# Antibody Fv variants against a putative XRE family transcriptional regulator from Myxococcota

Target sequence: MPSYPLVVGAIMTAIPETIDARASTATAVARMSELDIRHLPVMAGDELVGILSQRDLERARAFLDSAPGVVGPNVGDLCTRTLLTVELDAPLDAVATQMADHKLGSALVLDEGELVGIVTNVDMYRCLADLVVQLQASQS

Starting Fv, numbered sequentially along each chain: VH: QVQLQESGPGLVKPSETLSLTCAVSGHSILPFYIYGWIRQPPGRGLEWIGSIDGSGTTYTNPSLKSRATISVDTSKNQFSLKLNSVTAADTAVYYCARERAALHYFLYWGQGTLVTVSS VL: DIQLTQSPSFLSASVGDRVTIICRASQGVDFKLAWYQQKPGKAPKLLIYAADNLHSGVPSRFSGSGSGTEFTLTISSLQPEDFATYYCQQYYSRPLTFGQGTKVEIK

Backbone model:
Amino acid sequence: MPSYPLVVGAIMTAIPETIDARASTATAVARMSELDIRHLPVMAGDELVGILSQRDLERARAFLDSAPGVVGPNVGDLCTRTLLTVELDAPLDAVATQMADHKLGSALVLDEGELVGIVTNVDMYRCLADLVVQLQASQS
Amino acid sequence: QVQLQESGPGLVKPSETLSLTCAVSGHSILPFYIYGWIRQPPGRGLEWIGSIDGSGTTYTNPSLKSRATISVDTSKNQFSLKLNSVTAADTAVYYCARERAALHYFLYWGQGTLVTVSS
Amino acid sequence: DIQLTQSPSFLSASVGDRVTIICRASQGVDFKLAWYQQKPGKAPKLLIYAADNLHSGVPSRFSGSGSGTEFTLTISSLQPEDFATYYCQQYYSRPLTFGQGTKVEIK
Repeated sequence: MPSYPLVVGAIMTAIPETIDARASTATAVARMSELDIRHLPVMAGDELVGILSQRDLERARAFLDSAPGVVGPNVGDLCTRTLLTVELDAPLDAVATQMADHKLGSALVLDEGELVGIVTNVDMYRCLADLVVQLQASQS
Repeated sequence: QVQLQESGPGLVKPSETLSLTCAVSGHSILPFYIYGWIRQPPGRGLEWIGSIDGSGTTYTNPSLKSRATISVDTSKNQFSLKLNSVTAADTAVYYCARERAALHYFLYWGQGTLVTVSS
Repeated sequence: DIQLTQSPSFLSASVGDRVTIICRASQGVDFKLAWYQQKPGKAPKLLIYAADNLHSGVPSRFSGSGSGTEFTLTISSLQPEDFATYYCQQYYSRPLTFGQGTKVEIK
């Protein structure tokens, strides 16, 4: 028997750091560097509205470097608003399939409307590695 | 509905350990929820003491780190505060509360319990 | 540590008055600021989060504004039930910190 309950809540990174949609891209760059992370869920108040990636910020870098003092895009303008959101008890295989089919690097996990976690490609890879080891051990 | 209730001795002698427990009801303590302790000396402002998640990871105010221990018991659905070597300055109303997940402001509060440090 | 300083610490006002309370942070906290109301013998109650978002059930006479290092709580027309102490709190970084409070009393 697998030692995991086969739901997304069992493997997610809990309690992700977030950023307000009104925040500047400079703030977002600083937060990602400070926290050593590549994704920030984007919030408008307590509503999850998007996800911002380090890649989104790299694509906007020319604006950041070339236009000091110009009103550039804020985090809300840059974030990906087409999200994969799932509940804690979502089956792990269904979530992995949706991420693969839609070429998504992460899914955001909700519990009763509260953002409680994020699951990334890396989380899926670690889970796969663990399951393969367990399956090999049970077959021997 | 999430509810929190503080319990513990209302009187503690100087140099002893203050111990409080918060009972959580309405949901289970889980790794992705964070619970905190906040205190308020009589007639004074609010001070965050520290927080703990359901996995046992703690975050403690540096001003109290040497004296404060926060723990969780998921089998009893409770979390606790121990504050060592108390003085009269530790006399306060102690609140337990839950942080809004991922947002870290306090939406759910206990009623508070007064702890007096006096000989 | 991020210190929050409220002004004024104390004010006296009449029912119907417009009341303004300022919270200043020692460092930028972006929009990660909350406001609480506390009545004597009661726990604080959330009024506003994310600088300007009104918590469910809070009367519309309460409003918040600001970002970075300066924030304002406004009560547009003070009611008898609004005489209380008000606290700001930043949640940008730990340690989580509160302002020293603003007591609003009946004139």

All structures and binding effects described here are model predictions, not experimental findings.

## Heavy-chain H104M and light-chain A50E

The H104M/A50E variant shows greatly reduced predicted binding. Position 104 only grazes target E17 with either side chain. In CDR-L2, E50 keeps the backbone hydrogen bond to target R22 but brings a negative charge near target D20, a plausible source of repulsion. The starting design remains the parent sequence.

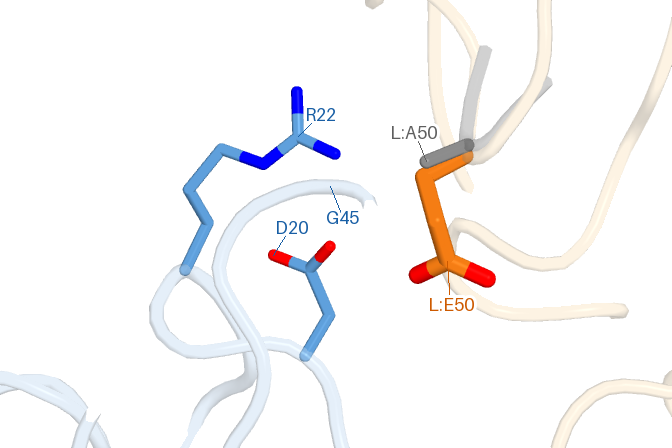
Light-chain A50E near target D20, R22 and G45, with the old side chain gray, the new one orange and target residues blue. Dashes in these pictures mark polar contacts in a single prediction; the text follows the consensus of the predictions, so the two can differ.

## Heavy-chain Y33L/R98P and light-chain D30E/F31Y

Bearing Y33L/R98P/D30E/F31Y, the binder is predicted to bind far less strongly. L33 cannot supply tyrosine's hydrogen bond to target D111, and P98 forfeits a salt bridge to target E114. These losses probably outweigh the new packing of E30 against target I19 and T27.

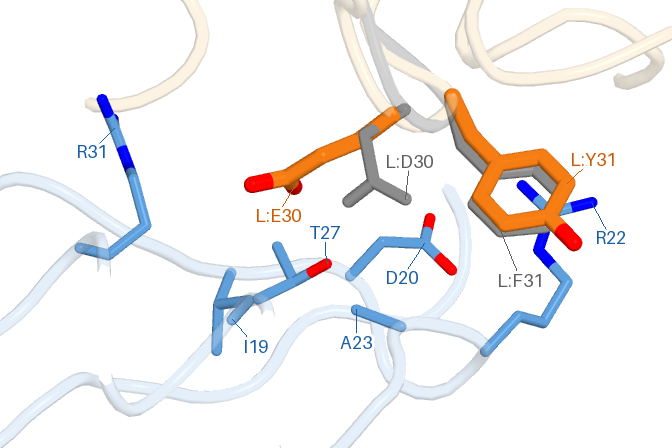
Light-chain D30E/F31Y near target I19, D20, R22 and T27.

## Light-chain F31W

Introducing F31W is expected to lower binding. The larger CDR-L1 ring still lies against target D20 and R22 and also reaches A23. The contacts do not explain the decline, though tryptophan may be too bulky here.

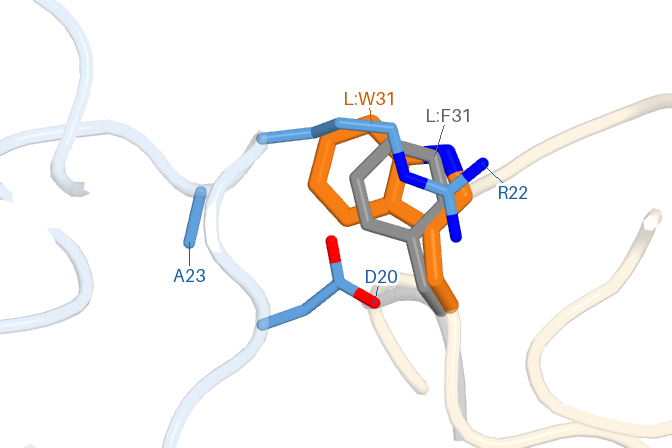
Light-chain F31W beside target D20, R22 and A23.

## Heavy-chain Y33R/A102S

The Y33R/A102S variant shows improved predicted binding. In CDR-H1, R33 turns a hydrogen bond with target D111 into a salt bridge. In CDR-H3, S102 trades packing on target L115 for hydrogen bonds to the target's P16 backbone and T18. Either change could account for the gain, and both enter the parent sequence.

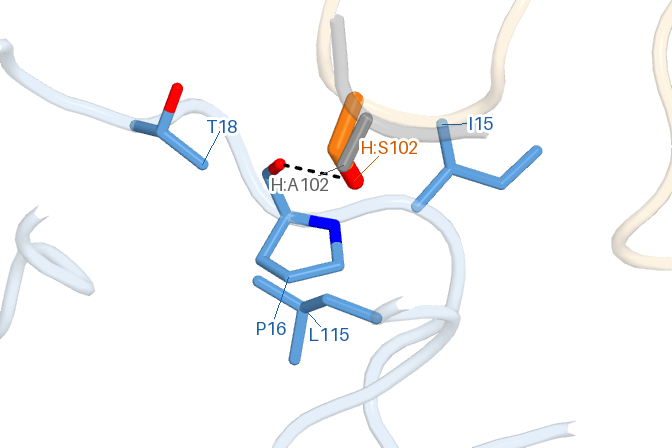
Heavy-chain A102S among target P16, T18 and L115.

## Heavy-chain R33K and light-chain Y49L/A50D/N53L

With R33K/Y49L/A50D/N53L, the modelled binder holds the target much less strongly. K33 preserves the bridge to target D111, but framework L49 loses tyrosine's packing on target G45 and D46 and its hydrogen bond to D46. D50 pairs with target R22 yet approaches the like-charged D20. Both light-chain changes are plausible liabilities.

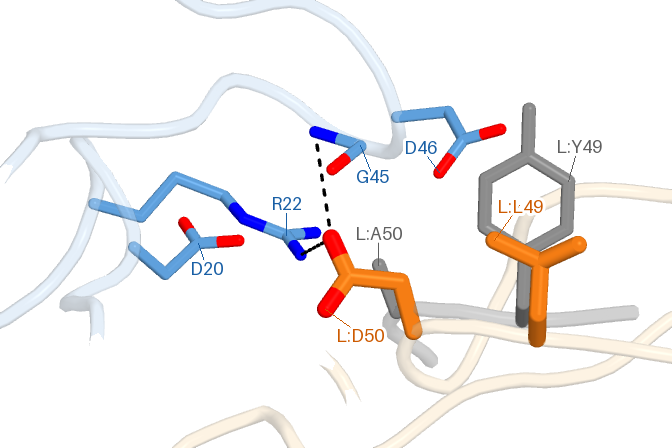
Light-chain A50D/Y49L near target D20, R22, G45 and D46.

## Heavy-chain H104R

Introducing H104R is predicted to leave binding about the same. A hydrogen bond to target E17 becomes a salt bridge, but the arginine also nears target R31, so attraction and repulsion may cancel. The parent sequence keeps histidine.

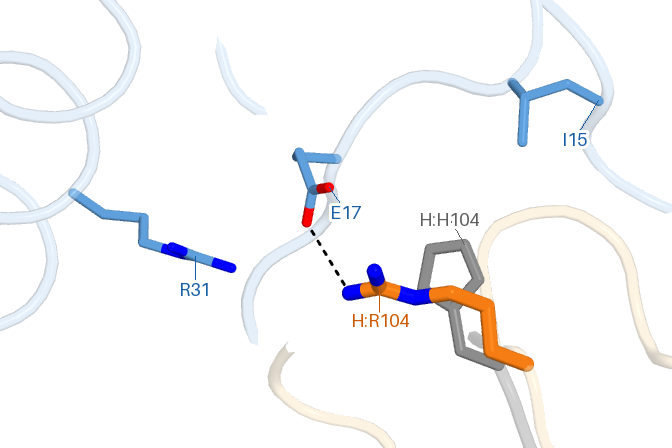
Heavy-chain H104R near target I15, E17 and R31.

## Heavy-chain L30R

The L30R variant shows improved computed binding and becomes the parent sequence. Neither side chain makes a lasting target contact in this model, so the benefit may be indirect. Nearby heavy-chain F32 shifts from target D111 toward A14 and I15, more natural partners for a nonpolar ring, and heavy-chain S102 hydrogen-bonds to the target's L115 backbone.

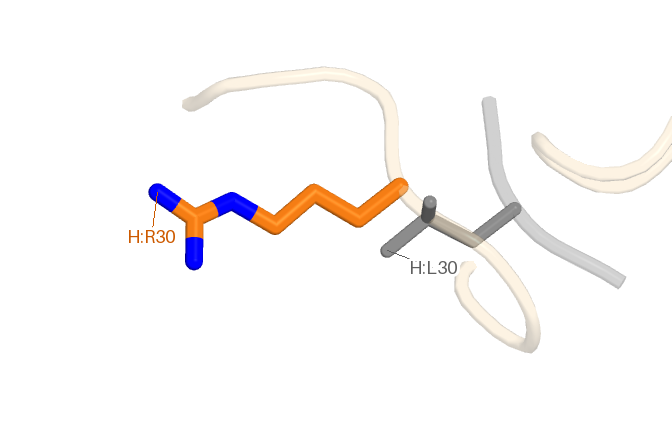
Heavy-chain L30R, with no target residue close enough to draw.

## Heavy-chain P31R/I34V and light-chain Y49W/A50R

Bearing P31R/I34V/Y49W/A50R, the binder is expected to bind far less strongly. Its placement is too uncertain to read new contacts. In the parent sequence, I34 rests against target I15, while Y49 and A50 adjoin target G45, where larger side chains may not fit.

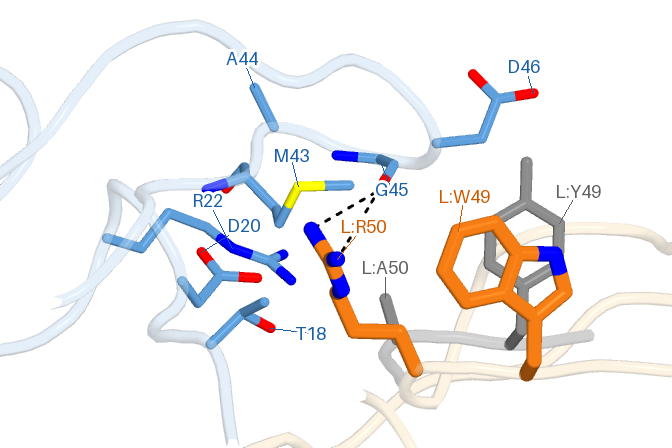
Light-chain A50R/Y49W near target R22, G45 and D46.

## Heavy-chain R33Y/S102T/L103R and light-chain F31D

Introducing R33Y/S102T/L103R/F31D sharply lowers predicted binding, and no reliable complex emerges. The mutations remove the charge that pairs with target D111 and E112, replace the leucine lying against target M43, and put an acid where F31 meets target D20. Their separate effects are unknown.

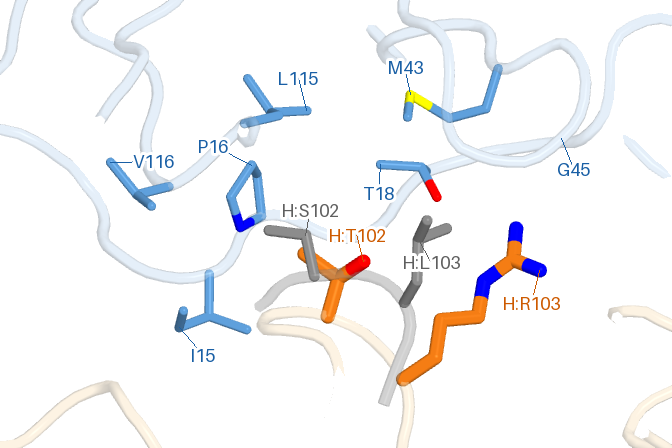
Heavy-chain S102T/L103R near target P16, M43 and L115.

## Heavy-chain R98Q and light-chain D30N/F31Y/Y49H

The R98Q/D30N/F31Y/Y49H variant shows reduced predicted binding. Y31 and H49 reproduce their predecessors' contacts, and N30 remains peripheral. Neutral Q98 gives up the salt bridge to target E114, the likeliest cost.

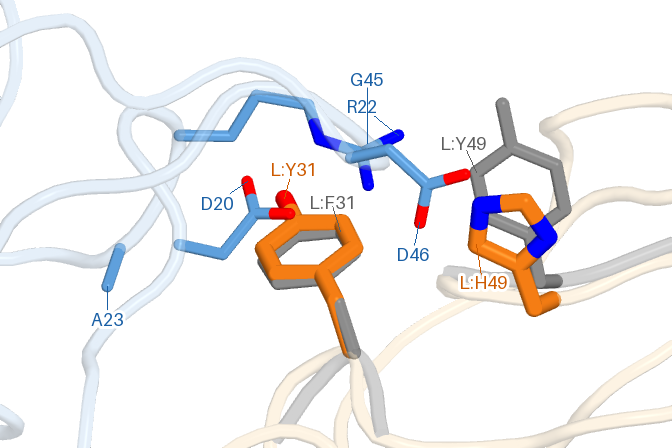
Light-chain F31Y/Y49H near target D20, R22, G45 and D46.

## Light-chain K32R

With K32R, the binder is predicted to bind less strongly. Both residues hydrogen-bond to the side chain and backbone of target T18. Arginine, however, carries its charge close to target R31, which suggests repulsion.

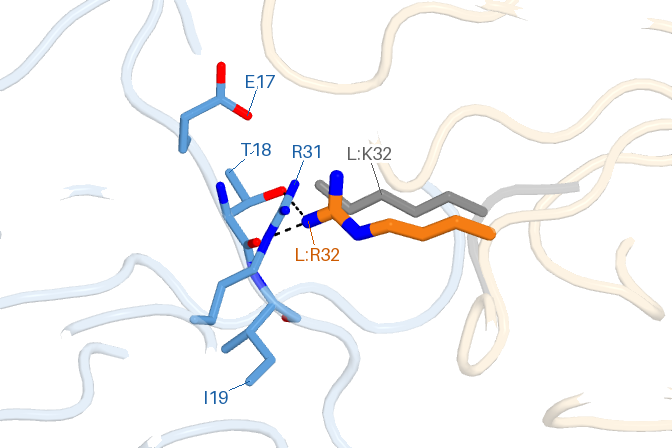
Light-chain K32R near target E17, T18 and R31.

## Heavy-chain H104R in the L30R background

Introducing H104R again leaves computed binding essentially intact. Histidine here only brushes target I15, whereas arginine bridges to target E17 and approaches target R31. The apparent trade-off recurs, and the mutation is not retained.

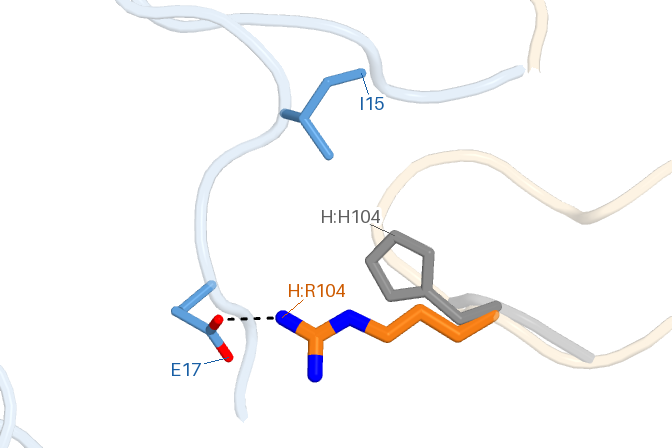
Heavy-chain H104R near target I15 and E17.

## Heavy-chain L103F and light-chain Y92L

The L103F/Y92L variant shows reduced modelled binding. F103 contacts target M43 and D46 just as leucine does. In CDR-L3, L92 loses the packing and backbone hydrogen bond that Y92 makes with target R31, suggesting that this arginine prefers an aromatic neighbor.

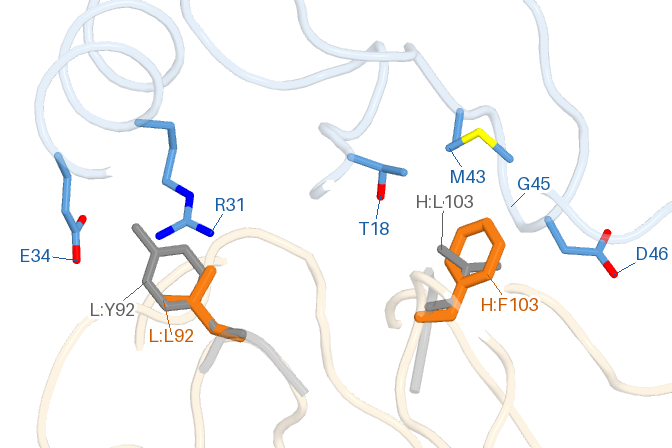
Heavy-chain L103F and light-chain Y92L near target R31, M43 and D46.

## Heavy-chain S102G/F106L and light-chain F31K/L96F

Bearing S102G/F106L/F31K/L96F, the binder is expected to bind much less strongly, and its position on the target is unresolved. Glycine removes the serine side chain that meets target L115, and lysine replaces the ring beside target R22. F106 and L96 lie off the interface, so any effect there is probably structural.

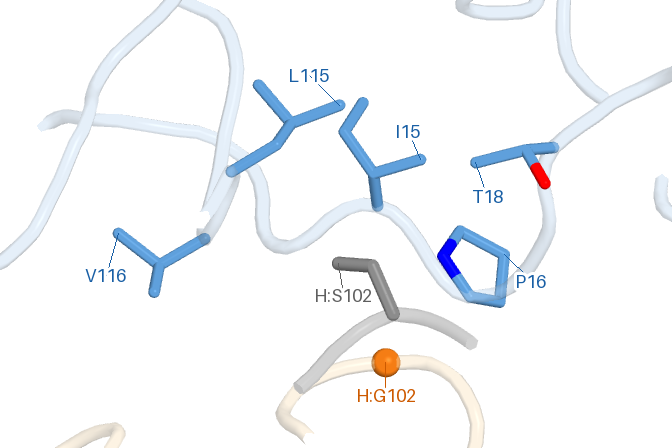
Heavy-chain S102G near target P16, T18 and L115.

## Heavy-chain R33Y/R100G/S102G and light-chain K32R

Introducing R33Y/R100G/S102G/K32R greatly lowers predicted binding. Y33 offers hydrogen bonds in place of salt bridges to target D111 and E112, and G100 abandons the bridges to target D46 and E114. G102 exchanges its hold on target L115 for backbone bonding to T18. Light-chain R32 gains a bridge to target E17 but again nears R31. The loss of so much charge pairing probably dominates.

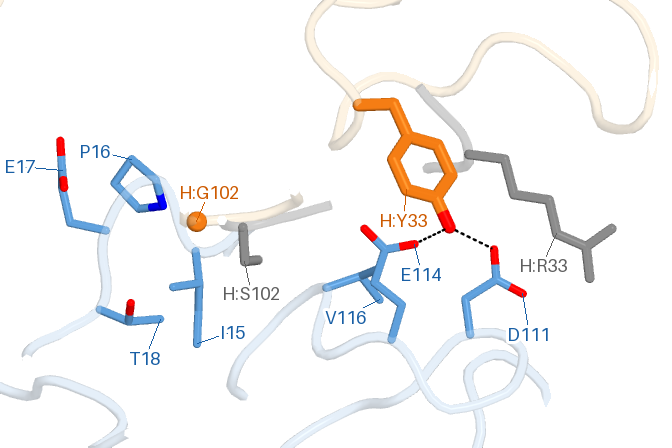
Heavy-chain S102G/R33Y near target T18, D111, E114 and V116.

## Heavy-chain T57I and light-chain F31H/N53Y/Y92W

The T57I/F31H/N53Y/Y92W variant shows improved predicted binding, and all four mutations are kept. Y53 lies against target A44 and G45, a surface that asparagine scarcely reaches. H31 preserves the contacts with target D20 and R22, W92 preserves those with target R31, and I57 stays off the interface. The added packing may help, but no mutation is tested alone.

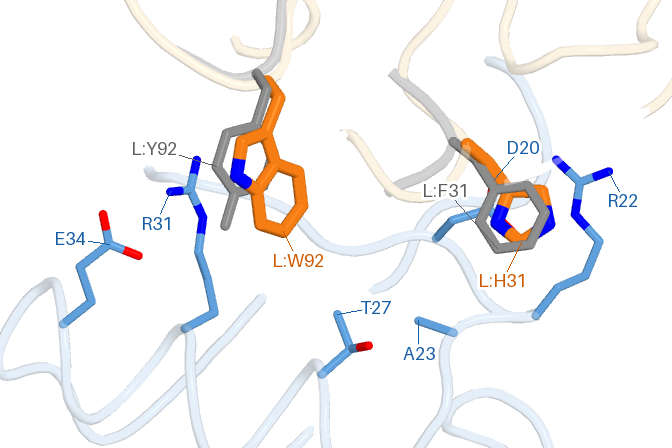
Light-chain Y92W/F31H near target D20, R22, T27 and R31.

## What the target asks of a binder

The best design combines heavy-chain L30R/Y33R/T57I/A102S with light-chain F31H/N53Y/Y92W. It is predicted to bind far better than the starting Fv, with a confidently modelled interface.

Final sequence: VH: QVQLQESGPGLVKPSETLSLTCAVSGHSIRPFRIYGWIRQPPGRGLEWIGSIDGSGITYTNPSLKSRATISVDTSKNQFSLKLNSVTAADTAVYYCARERASLHYFLYWGQGTLVTVSS VL: DIQLTQSPSFLSASVGDRVTIICRASQGVDHKLAWYQQKPGKAPKLLIYAADYLHSGVPSRFSGSGSGTEFTLTISSLQPEDFATYYCQQYWSRPLTFGQGTKVEIK

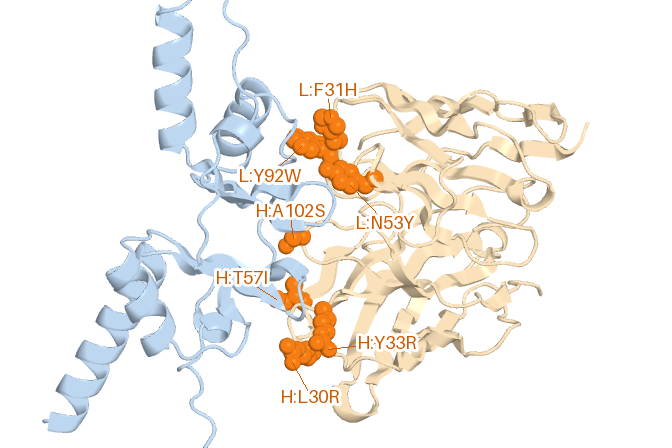
The final complex, with the target pale blue, the binder pale orange and side chains that differ from the start as orange spheres.

The predictions favor heavy-chain arginines facing the target's acids. R33 pairs with target D111 and E112, R98 with E114, and R100 with D46 and E114, while R30 also reaches D111 in the final model. Nonpolar heavy-chain residues complete this surface, with F32 against target M12, A14, I15, L88 and V116, I34 against I15, and L103 against M43. Small, polar S102 hydrogen-bonds to target T18 and the L115 backbone.

On the light chain, the models favor aromatic rings at 49 and 53 along target A44 to D46, at 92 against target R31, and a modest ring at 31 against target D20 and R22. Light-chain K32 serves target T18, and D52 pairs with target R22.

The predictions argue against tryptophan at light-chain 31 and arginine at light-chain 32. On the less direct evidence of combined mutations, they also disfavor removing the heavy-chain arginines, charging light-chain 50, or replacing the rings at light-chain 49 and 92 with leucine.